# Designing a minibinder against a VOC domain-containing protein from Vulcanisaeta

Target sequence: MKSPLVAAREVLGLGGVRLDHVAVAVKSAEDAVGKYRKLGFRVKGPVVVEGQGVKVYMVLLNNNARIELIEPLGPNTTASKFIEKRGEGLHHIALSVDDLESFIELAREAGLEVVGQPSVGAEGIVVFIHPRSLNGVLLELVQHDGH

Starting binder: SSDDDEKKKKKFRRKQQKALAKVASILWKPIEAGGDEEDMEEAIKKARKIVRRARRRIRRSKFRKAMRKLLSKMEKLVEIFDKMLEEMKKKKKQ

Modelled complex:
Amino acid sequence: MKSPLVAAREVLGLGGVRLDHVAVAVKSAEDAVGKYRKLGFRVKGPVVVEGQGVKVYMVLLNNNARIELIEPLGPNTTASKFIEKRGEGLHHIALSVDDLESFIELAREAGLEVVGQPSVGAEGIVVFIHPRSLNGVLLELVQHDGH
Amino acid sequence: SSDDDEKKKKKFRRKQQKALAKVASILWKPIEAGGDEEDMEEAIKKARKIVRRARRRIRRSKFRKAMRKLLSKMEKLVEIFDKMLEEMKKKKKQ
């Protein structure tokens, strides 16, 4: 018999939580892609995410997790402001979830600050948890197509 | 069958999802705090009240079929923690 706590997490939709991607904010996505290709990685993209004002490439890994390379498409985007203040670098971590709406309510009950409303991202419906809630880490929650 | 009905369904679903999250929070509290059997029994009692209210709301709603899965999740969580409490009691008798 599985642990009761493992069973409870599965009921809440937490059993399928996986690292989806780590996002890196870059000034030139094509330049960054070139570096990963020299190391032998496959890269998919670009995809334009209009709502976030970014161009995205995905560096593919063998375990379905990805490195997401995000380039701002203009000034006054979240990614451009990040680069302006902090330089290029680690922007956010994303977890894939099976039931985004349920996970959002769990986050709120735990006292975490959910940013805005779920919206269309590069690979599905996404929402963010504010870094104030997570030791300075911006967390993306993504529910992929098929739900 | 309009945009108005869809908005009402969304709000009703969100209310039940909040109930599910509350049930989970209550049931997990004794685990996080290192509580004993009495703490777990009290948590289960509180969770049952929330589930009972949610069940009543759902059964009276025209959206009841759409909420079946959420209600089932609430009921299953309580069942899981009830079984855990029973196992805790068995280990103390040994």

All structures and binding effects described here are computed predictions, not measurements.

## Lys18→Tyr + Ile80→Val

With Lys18→Tyr + Ile80→Val, the binder scores far below the starting design. Lys18, on binder helix 1, rests against target Glu105, while Ile80, on helix 3, meets target Pro4, Ala7 and Ala8. Tyrosine removes a positive charge beside an acid, and valine has less reach toward those small side chains. Either could matter, but the variant cannot be placed reliably on the target. The starting design remains the current lead.

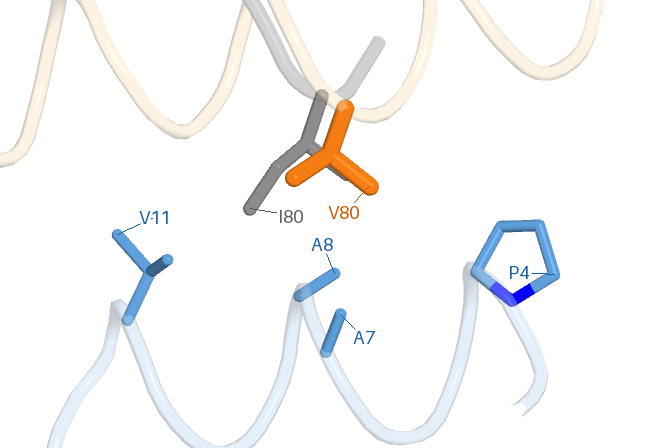
Ile80→Val near target Pro4, Ala7, Ala8 and Val11, with the old side chain gray, the new one orange and target residues blue. Each close-up shows one of several predicted models, with close polar atoms joined by dashes; the text follows the consensus of the predictions, so the two can differ.

## Ala24→Leu

Ala24→Leu alone is predicted to be severely damaging and is dropped. The alanine's methyl group, on helix 1, already touches target Leu12. No dependable binding geometry emerges with leucine, so crowding is an inference: the helix probably sits too close to the target here to fit a larger side chain.

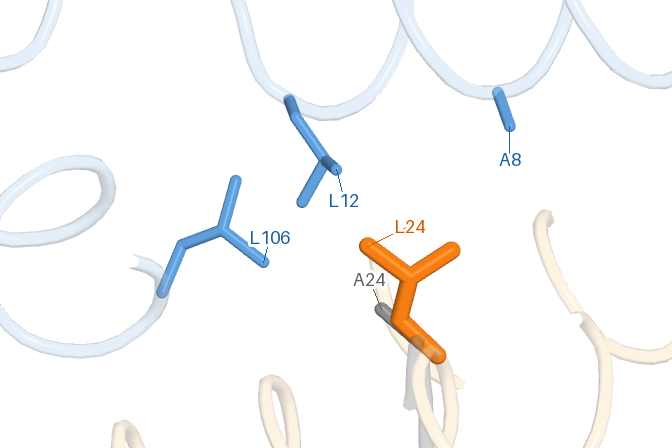
Ala24→Leu with target Ala8, Leu12 and Leu106.

## Lys22→His + Lys76→Glu

Lys22→His + Lys76→Glu comes out behind in the prediction, leaving the current lead in place. Binder Lys22 grazes target Glu109, and Lys76 lies against target Val11. The changes make the binder less positive, which may suit this acid-rich site poorly, though the variant's position is too uncertain to tell.

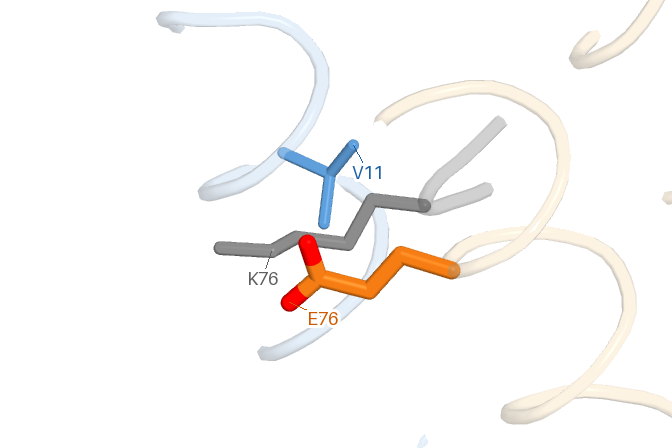
Lys76→Glu beside target Val11.

## Arg14→Pro + Lys76→Phe + Phe81→Tyr

Predicted affinity is much lower with Arg14→Pro + Lys76→Phe + Phe81→Tyr, and none is kept. Binder Arg14 only brushes target Glu105, but proline can disrupt a helix regardless of contacts. Phenylalanine brings bulk to the position facing target Val11, and tyrosine adds a hydroxyl to a ring that meets nonpolar target Leu5 and Ala8. Without a trustworthy complex, these possible causes cannot be separated.

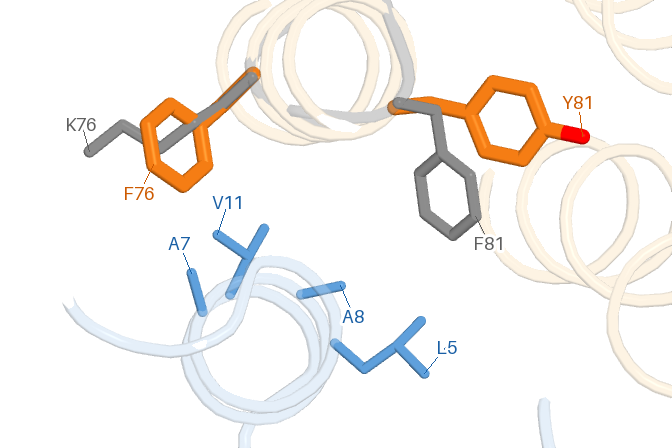
Phe81→Tyr and Lys76→Phe laid onto the earlier design's pose, with target Leu5, Ala7, Ala8 and Val11.

## Gln17→Asp + Lys18→Glu + Ile80→Met

Gln17→Asp + Lys18→Glu + Ile80→Met is computed to be strongly unfavorable and is discarded. In the current lead, Gln17 hydrogen-bonds to target Glu101 and Lys18 touches target Glu105. Putting acids opposite both glutamates plausibly causes repulsion. Methionine also replaces the branched isoleucine over target Pro4, Ala7 and Ala8 with a more flexible chain. The new contacts are unresolved.

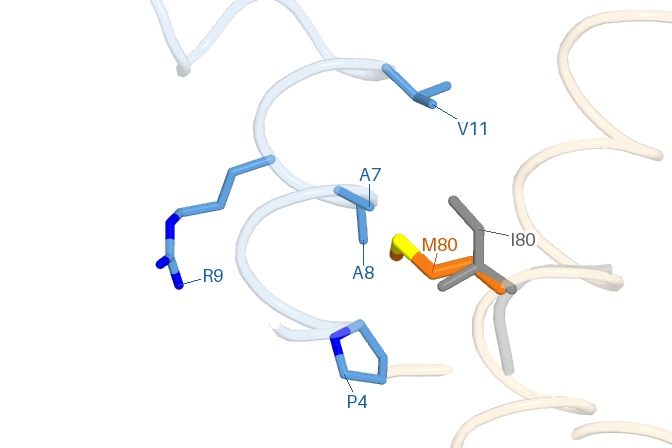
Ile80→Met laid onto the earlier design's pose, with target Pro4, Ala7, Ala8, Arg9 and Val11.

## Arg13→Asn + Lys22→Ala

The design carrying Arg13→Asn + Lys22→Ala scores below the current lead and is set aside. The original residues make only glancing contact with target Glu101 and Glu109, respectively, and the variant has no well-defined placement. Charges act at a distance, however, so losing these positive side chains could matter more than their light contacts suggest.

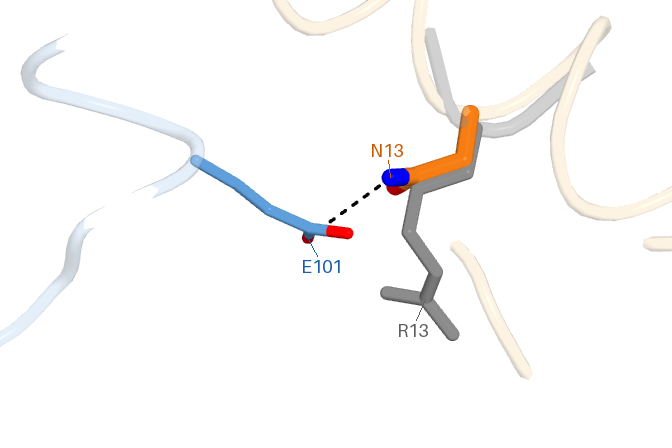
Arg13→Asn near target Glu101.

## Arg13→Lys + Leu20→Val + Trp28→Met

The combination Arg13→Lys + Leu20→Val + Trp28→Met comes out ahead in the prediction and becomes the current lead. Lys13 preserves the positive charge near target Glu101. Val20 only skims target Leu12, which leucine touched more fully. Where Trp28 pressed against target Leu5, Ala8 and Arg9, methionine lightly contacts Leu5, Ala8 and Leu12.

Elsewhere, binder Gln17 gains contact with target Glu105 and Ala21 with target Glu109, while Phe81 loses target Leu5. Smaller side chains may let helix 1 settle differently, but no single change can be credited.

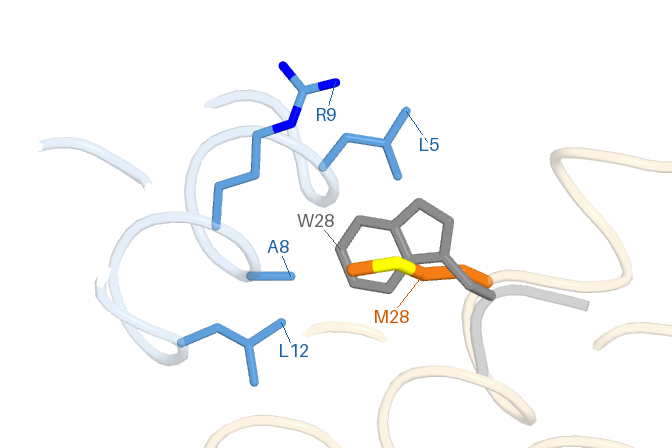
Trp28→Met among target Leu5, Ala8, Arg9 and Leu12.

## Ala21→Ser + Leu77→Gln

Ala21→Ser + Leu77→Gln scores far below the current lead, so both are dropped. Binder Ala21 nestles against target Glu105, Leu106 and Glu109, and Leu77 covers target Ala8, Val11 and Leu12. The variant cannot be positioned with confidence. A likely cost is burying polar groups against nonpolar surface, where they would shed water without finding good hydrogen-bond partners.

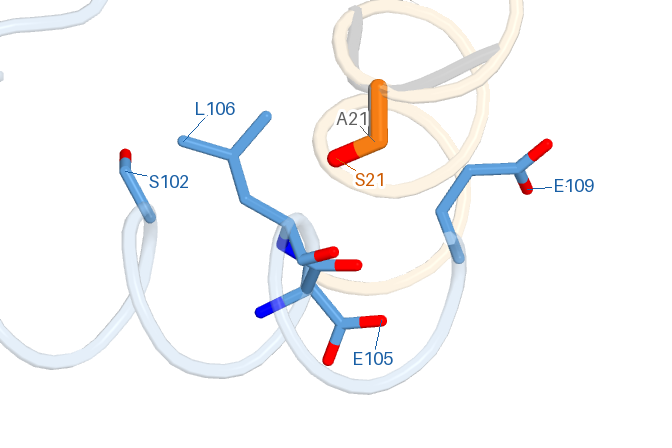
Ala21→Ser laid onto the earlier design's pose, with target Ser102, Glu105, Leu106 and Glu109.

## Leu70→Ile + Leu77→Met + Lys83→Arg

Making Leu70→Ile + Leu77→Met + Lys83→Arg on helix 3 is predicted to be very damaging, and the current lead stands. Binder Leu70 hardly reaches target Ser102, and Lys83 has no persistent target contact. That makes Leu77 a natural suspect: methionine is still nonpolar, so the target's Ala8, Val11 and Leu12 may need leucine's shape too. No reliable complex supports this, and the other changes could affect the binder's own fold.

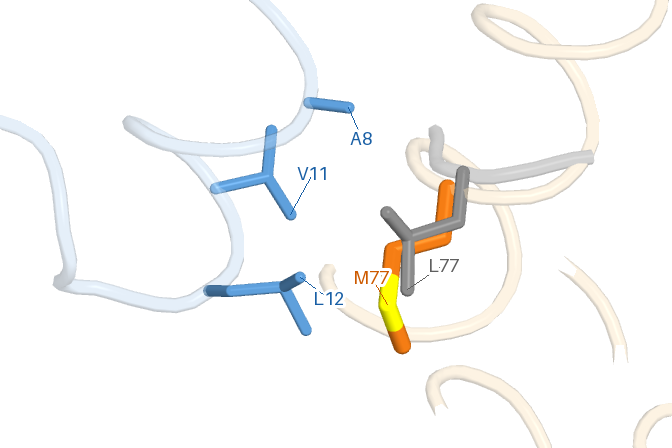
Leu77→Met facing target Ala8, Val11 and Leu12.

## Gln17→Phe + Met84→Trp

With Gln17→Phe + Met84→Trp, predicted affinity is lower, and neither is carried forward. Phe17 keeps glutamine's contacts with target Glu101 and Glu105 and also lies against Ser102. Trp84 reaches target Met1 as well as the Pro4 that methionine touched.

Binder Met28 gains firmer contact with target Ala8 and Ile31 reaches target Pro4, but Lys18 loses target Glu105 and Leu77 loses target Leu12. The rings may shift the helices unhelpfully, although the contacts alone do not explain the result.

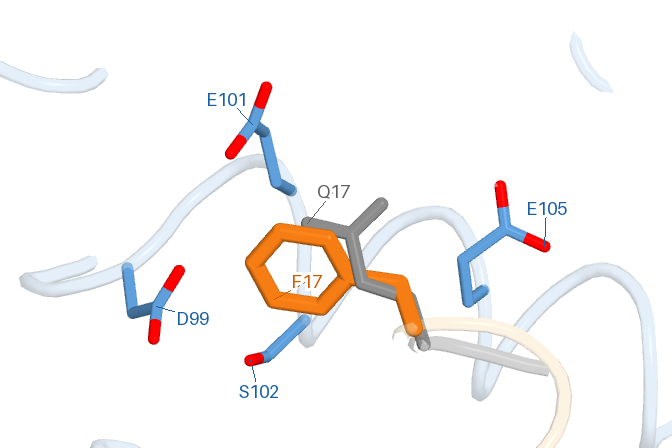
Gln17→Phe with target Asp99, Glu101, Ser102 and Glu105.

## Leu70→Val + Ile80→Val + Phe81→Ile

Leu70→Val + Ile80→Val + Phe81→Ile falls far behind in the prediction and is not retained. Each shrinks a helix 3 side chain: Leu70 near target Ser102, Ile80 over target Pro4 and Ala7, and Phe81 against target Ala8. The variant's placement is uncertain, but the lost volume could leave gaps at the interface or within the binder.

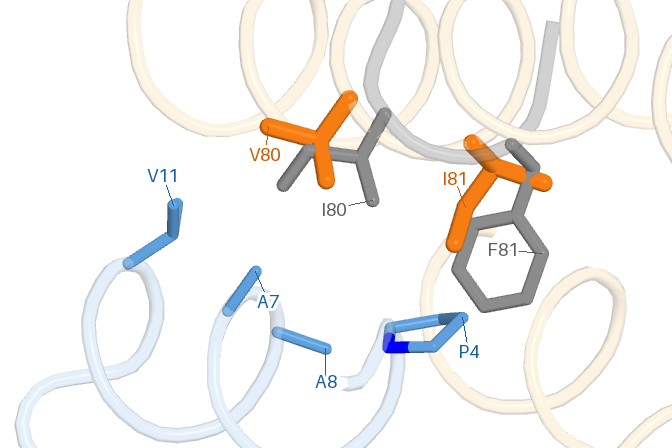
Ile80→Val and Phe81→Ile with target Pro4, Ala7, Ala8 and Val11.

## Ile31→Val

On its own, Ile31→Val is computed to be favorable, giving a new current lead. Valine, on helix 1, keeps the contact with target Leu5 despite having one carbon fewer. Nearby, binder Glu32 now meets Leu5 and Met28 sits more firmly on target Ala8, though Leu77 loses target Leu12. The trim perhaps lets this stretch of helix fit more snugly.

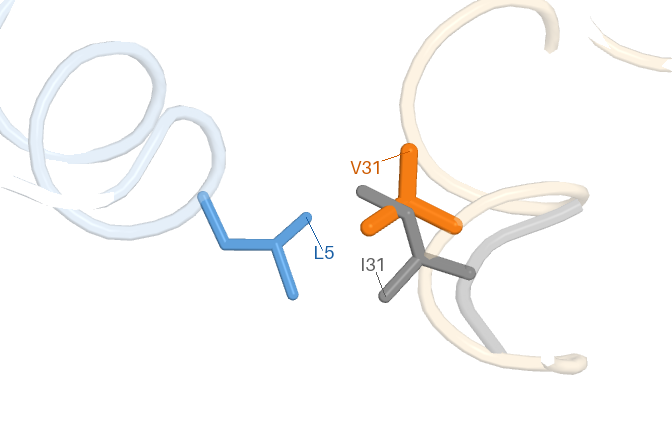
Ile31→Val beside target Leu5.

## Gln17→Leu + Ala24→Gly

Gln17→Leu + Ala24→Gly scores above the current lead and replaces it. In that lead, Gln17 touches target Glu101 and Glu105 and hydrogen-bonds to Ser102. Leucine gives up the bond but lies against all of them, presumably using the glutamates' hydrocarbon stems. Gly24 retains only faint contact with target Leu12.

Meanwhile, binder Leu77 regains Leu12, and Lys13 forms a salt bridge with target Glu101. The result fits the idea from Ala24→Leu that space is tight at position 24, though glycine's share of the gain is not isolated.

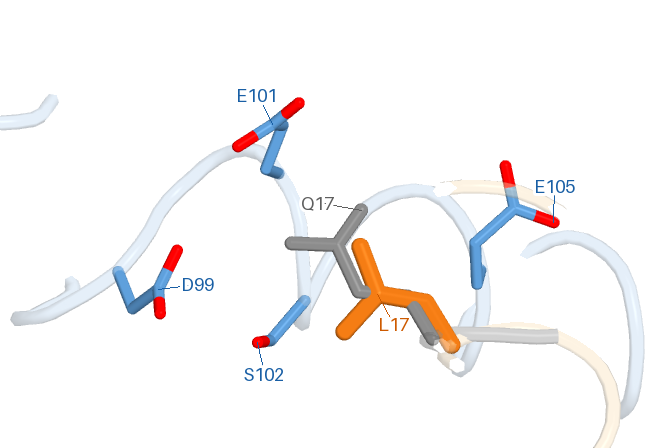
Gln17→Leu with target Asp99, Glu101, Ser102 and Glu105.

## Lys76→Gln + Met84→Ala

Lys76→Gln + Met84→Ala is predicted to be tolerated, scoring about level with the current lead, which stays. Gln76 contacts target Val11 more fully than lysine does, and Ala84 still touches target Pro4. Unless the effects cancel, neither the charge at binder position 76 nor a long side chain at 84 seems essential.

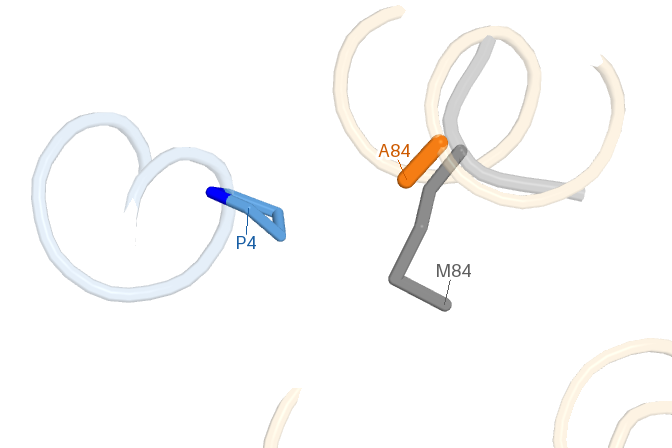
Met84→Ala beside target Pro4.

## Asp3→Glu + Ser25→Tyr

Predicted affinity is higher with Asp3→Glu + Ser25→Tyr, and both are kept. Binder position 3 has no lasting target contact before or after. Ser25 touches and hydrogen-bonds to target Glu109, whereas tyrosine spreads across Leu106, Glu109 and Ala110 and hydrogen-bonds to the backbone of Leu106.

Binder Arg14 also gains firmer contact with target Glu105, while Lys22 loses a salt bridge with target Glu109. Tyrosine's mix of broad ring and polar tip is the likelier source of the gain, but it is not tested alone.

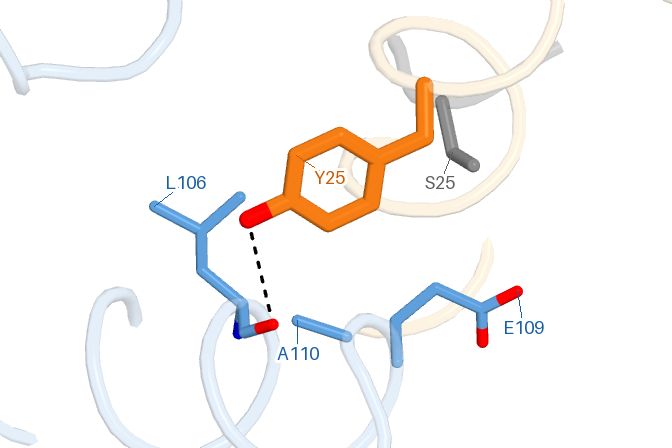
Ser25→Tyr with target Leu106, Glu109 and Ala110.

## The final design

The best design overall carries Asp3→Glu + Arg13→Lys + Gln17→Leu + Leu20→Val + Ala24→Gly + Ser25→Tyr + Trp28→Met + Ile31→Val, all on helix 1. It scores far above the start, with a confidently predicted interface.

Final sequence: SSEDDEKKKKKFKRKQLKAVAKVGYILMKPVEAGGDEEDMEEAIKKARKIVRRARRRIRRSKFRKAMRKLLSKMEKLVEIFDKMLEEMKKKKKQ

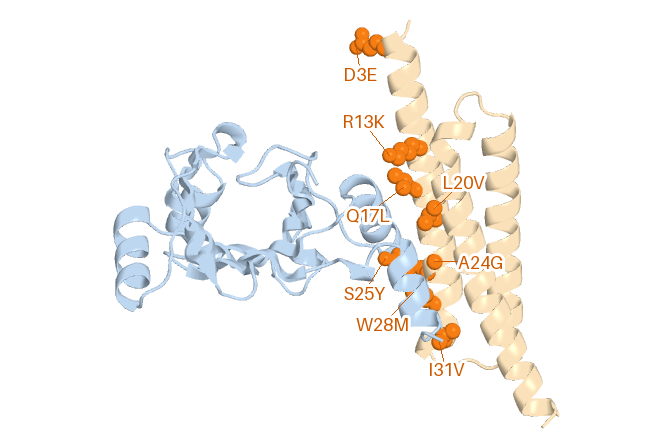
The whole final complex, with the target pale blue, the binder pale orange and side chains that differ from the start as orange spheres.

## What this target wants from a binder

Against the target's largely nonpolar helix from Pro4 to Leu12, the predictions favor close-fitting hydrophobic side chains. Binder Leu77, Ile80 and Phe81 cover this surface from helix 3, and every design altering them scores far lower, though always with other changes present. Helix 1 does better with modest sizes: valine at 31 and, in combination, valine at 20, glycine at 24 and methionine at 28. Positions 76 and 84 appear more forgiving.

Along the target's acidic helix from Glu101 to Ala110, the favored binder has leucine at 17, a small alanine at 21 and tyrosine at 25 to reach the Leu106 backbone. Positive residues at 13, 14, 18 and 22 flank them, and binder Glu32 pairs with target Arg9 at the other patch.

The clearest thing to avoid is bulk at binder position 24. Less directly, the predictions disfavor acids facing the target's glutamates, removing nearby positive charges, polar groups at 21 and 77, and proline within helix 1.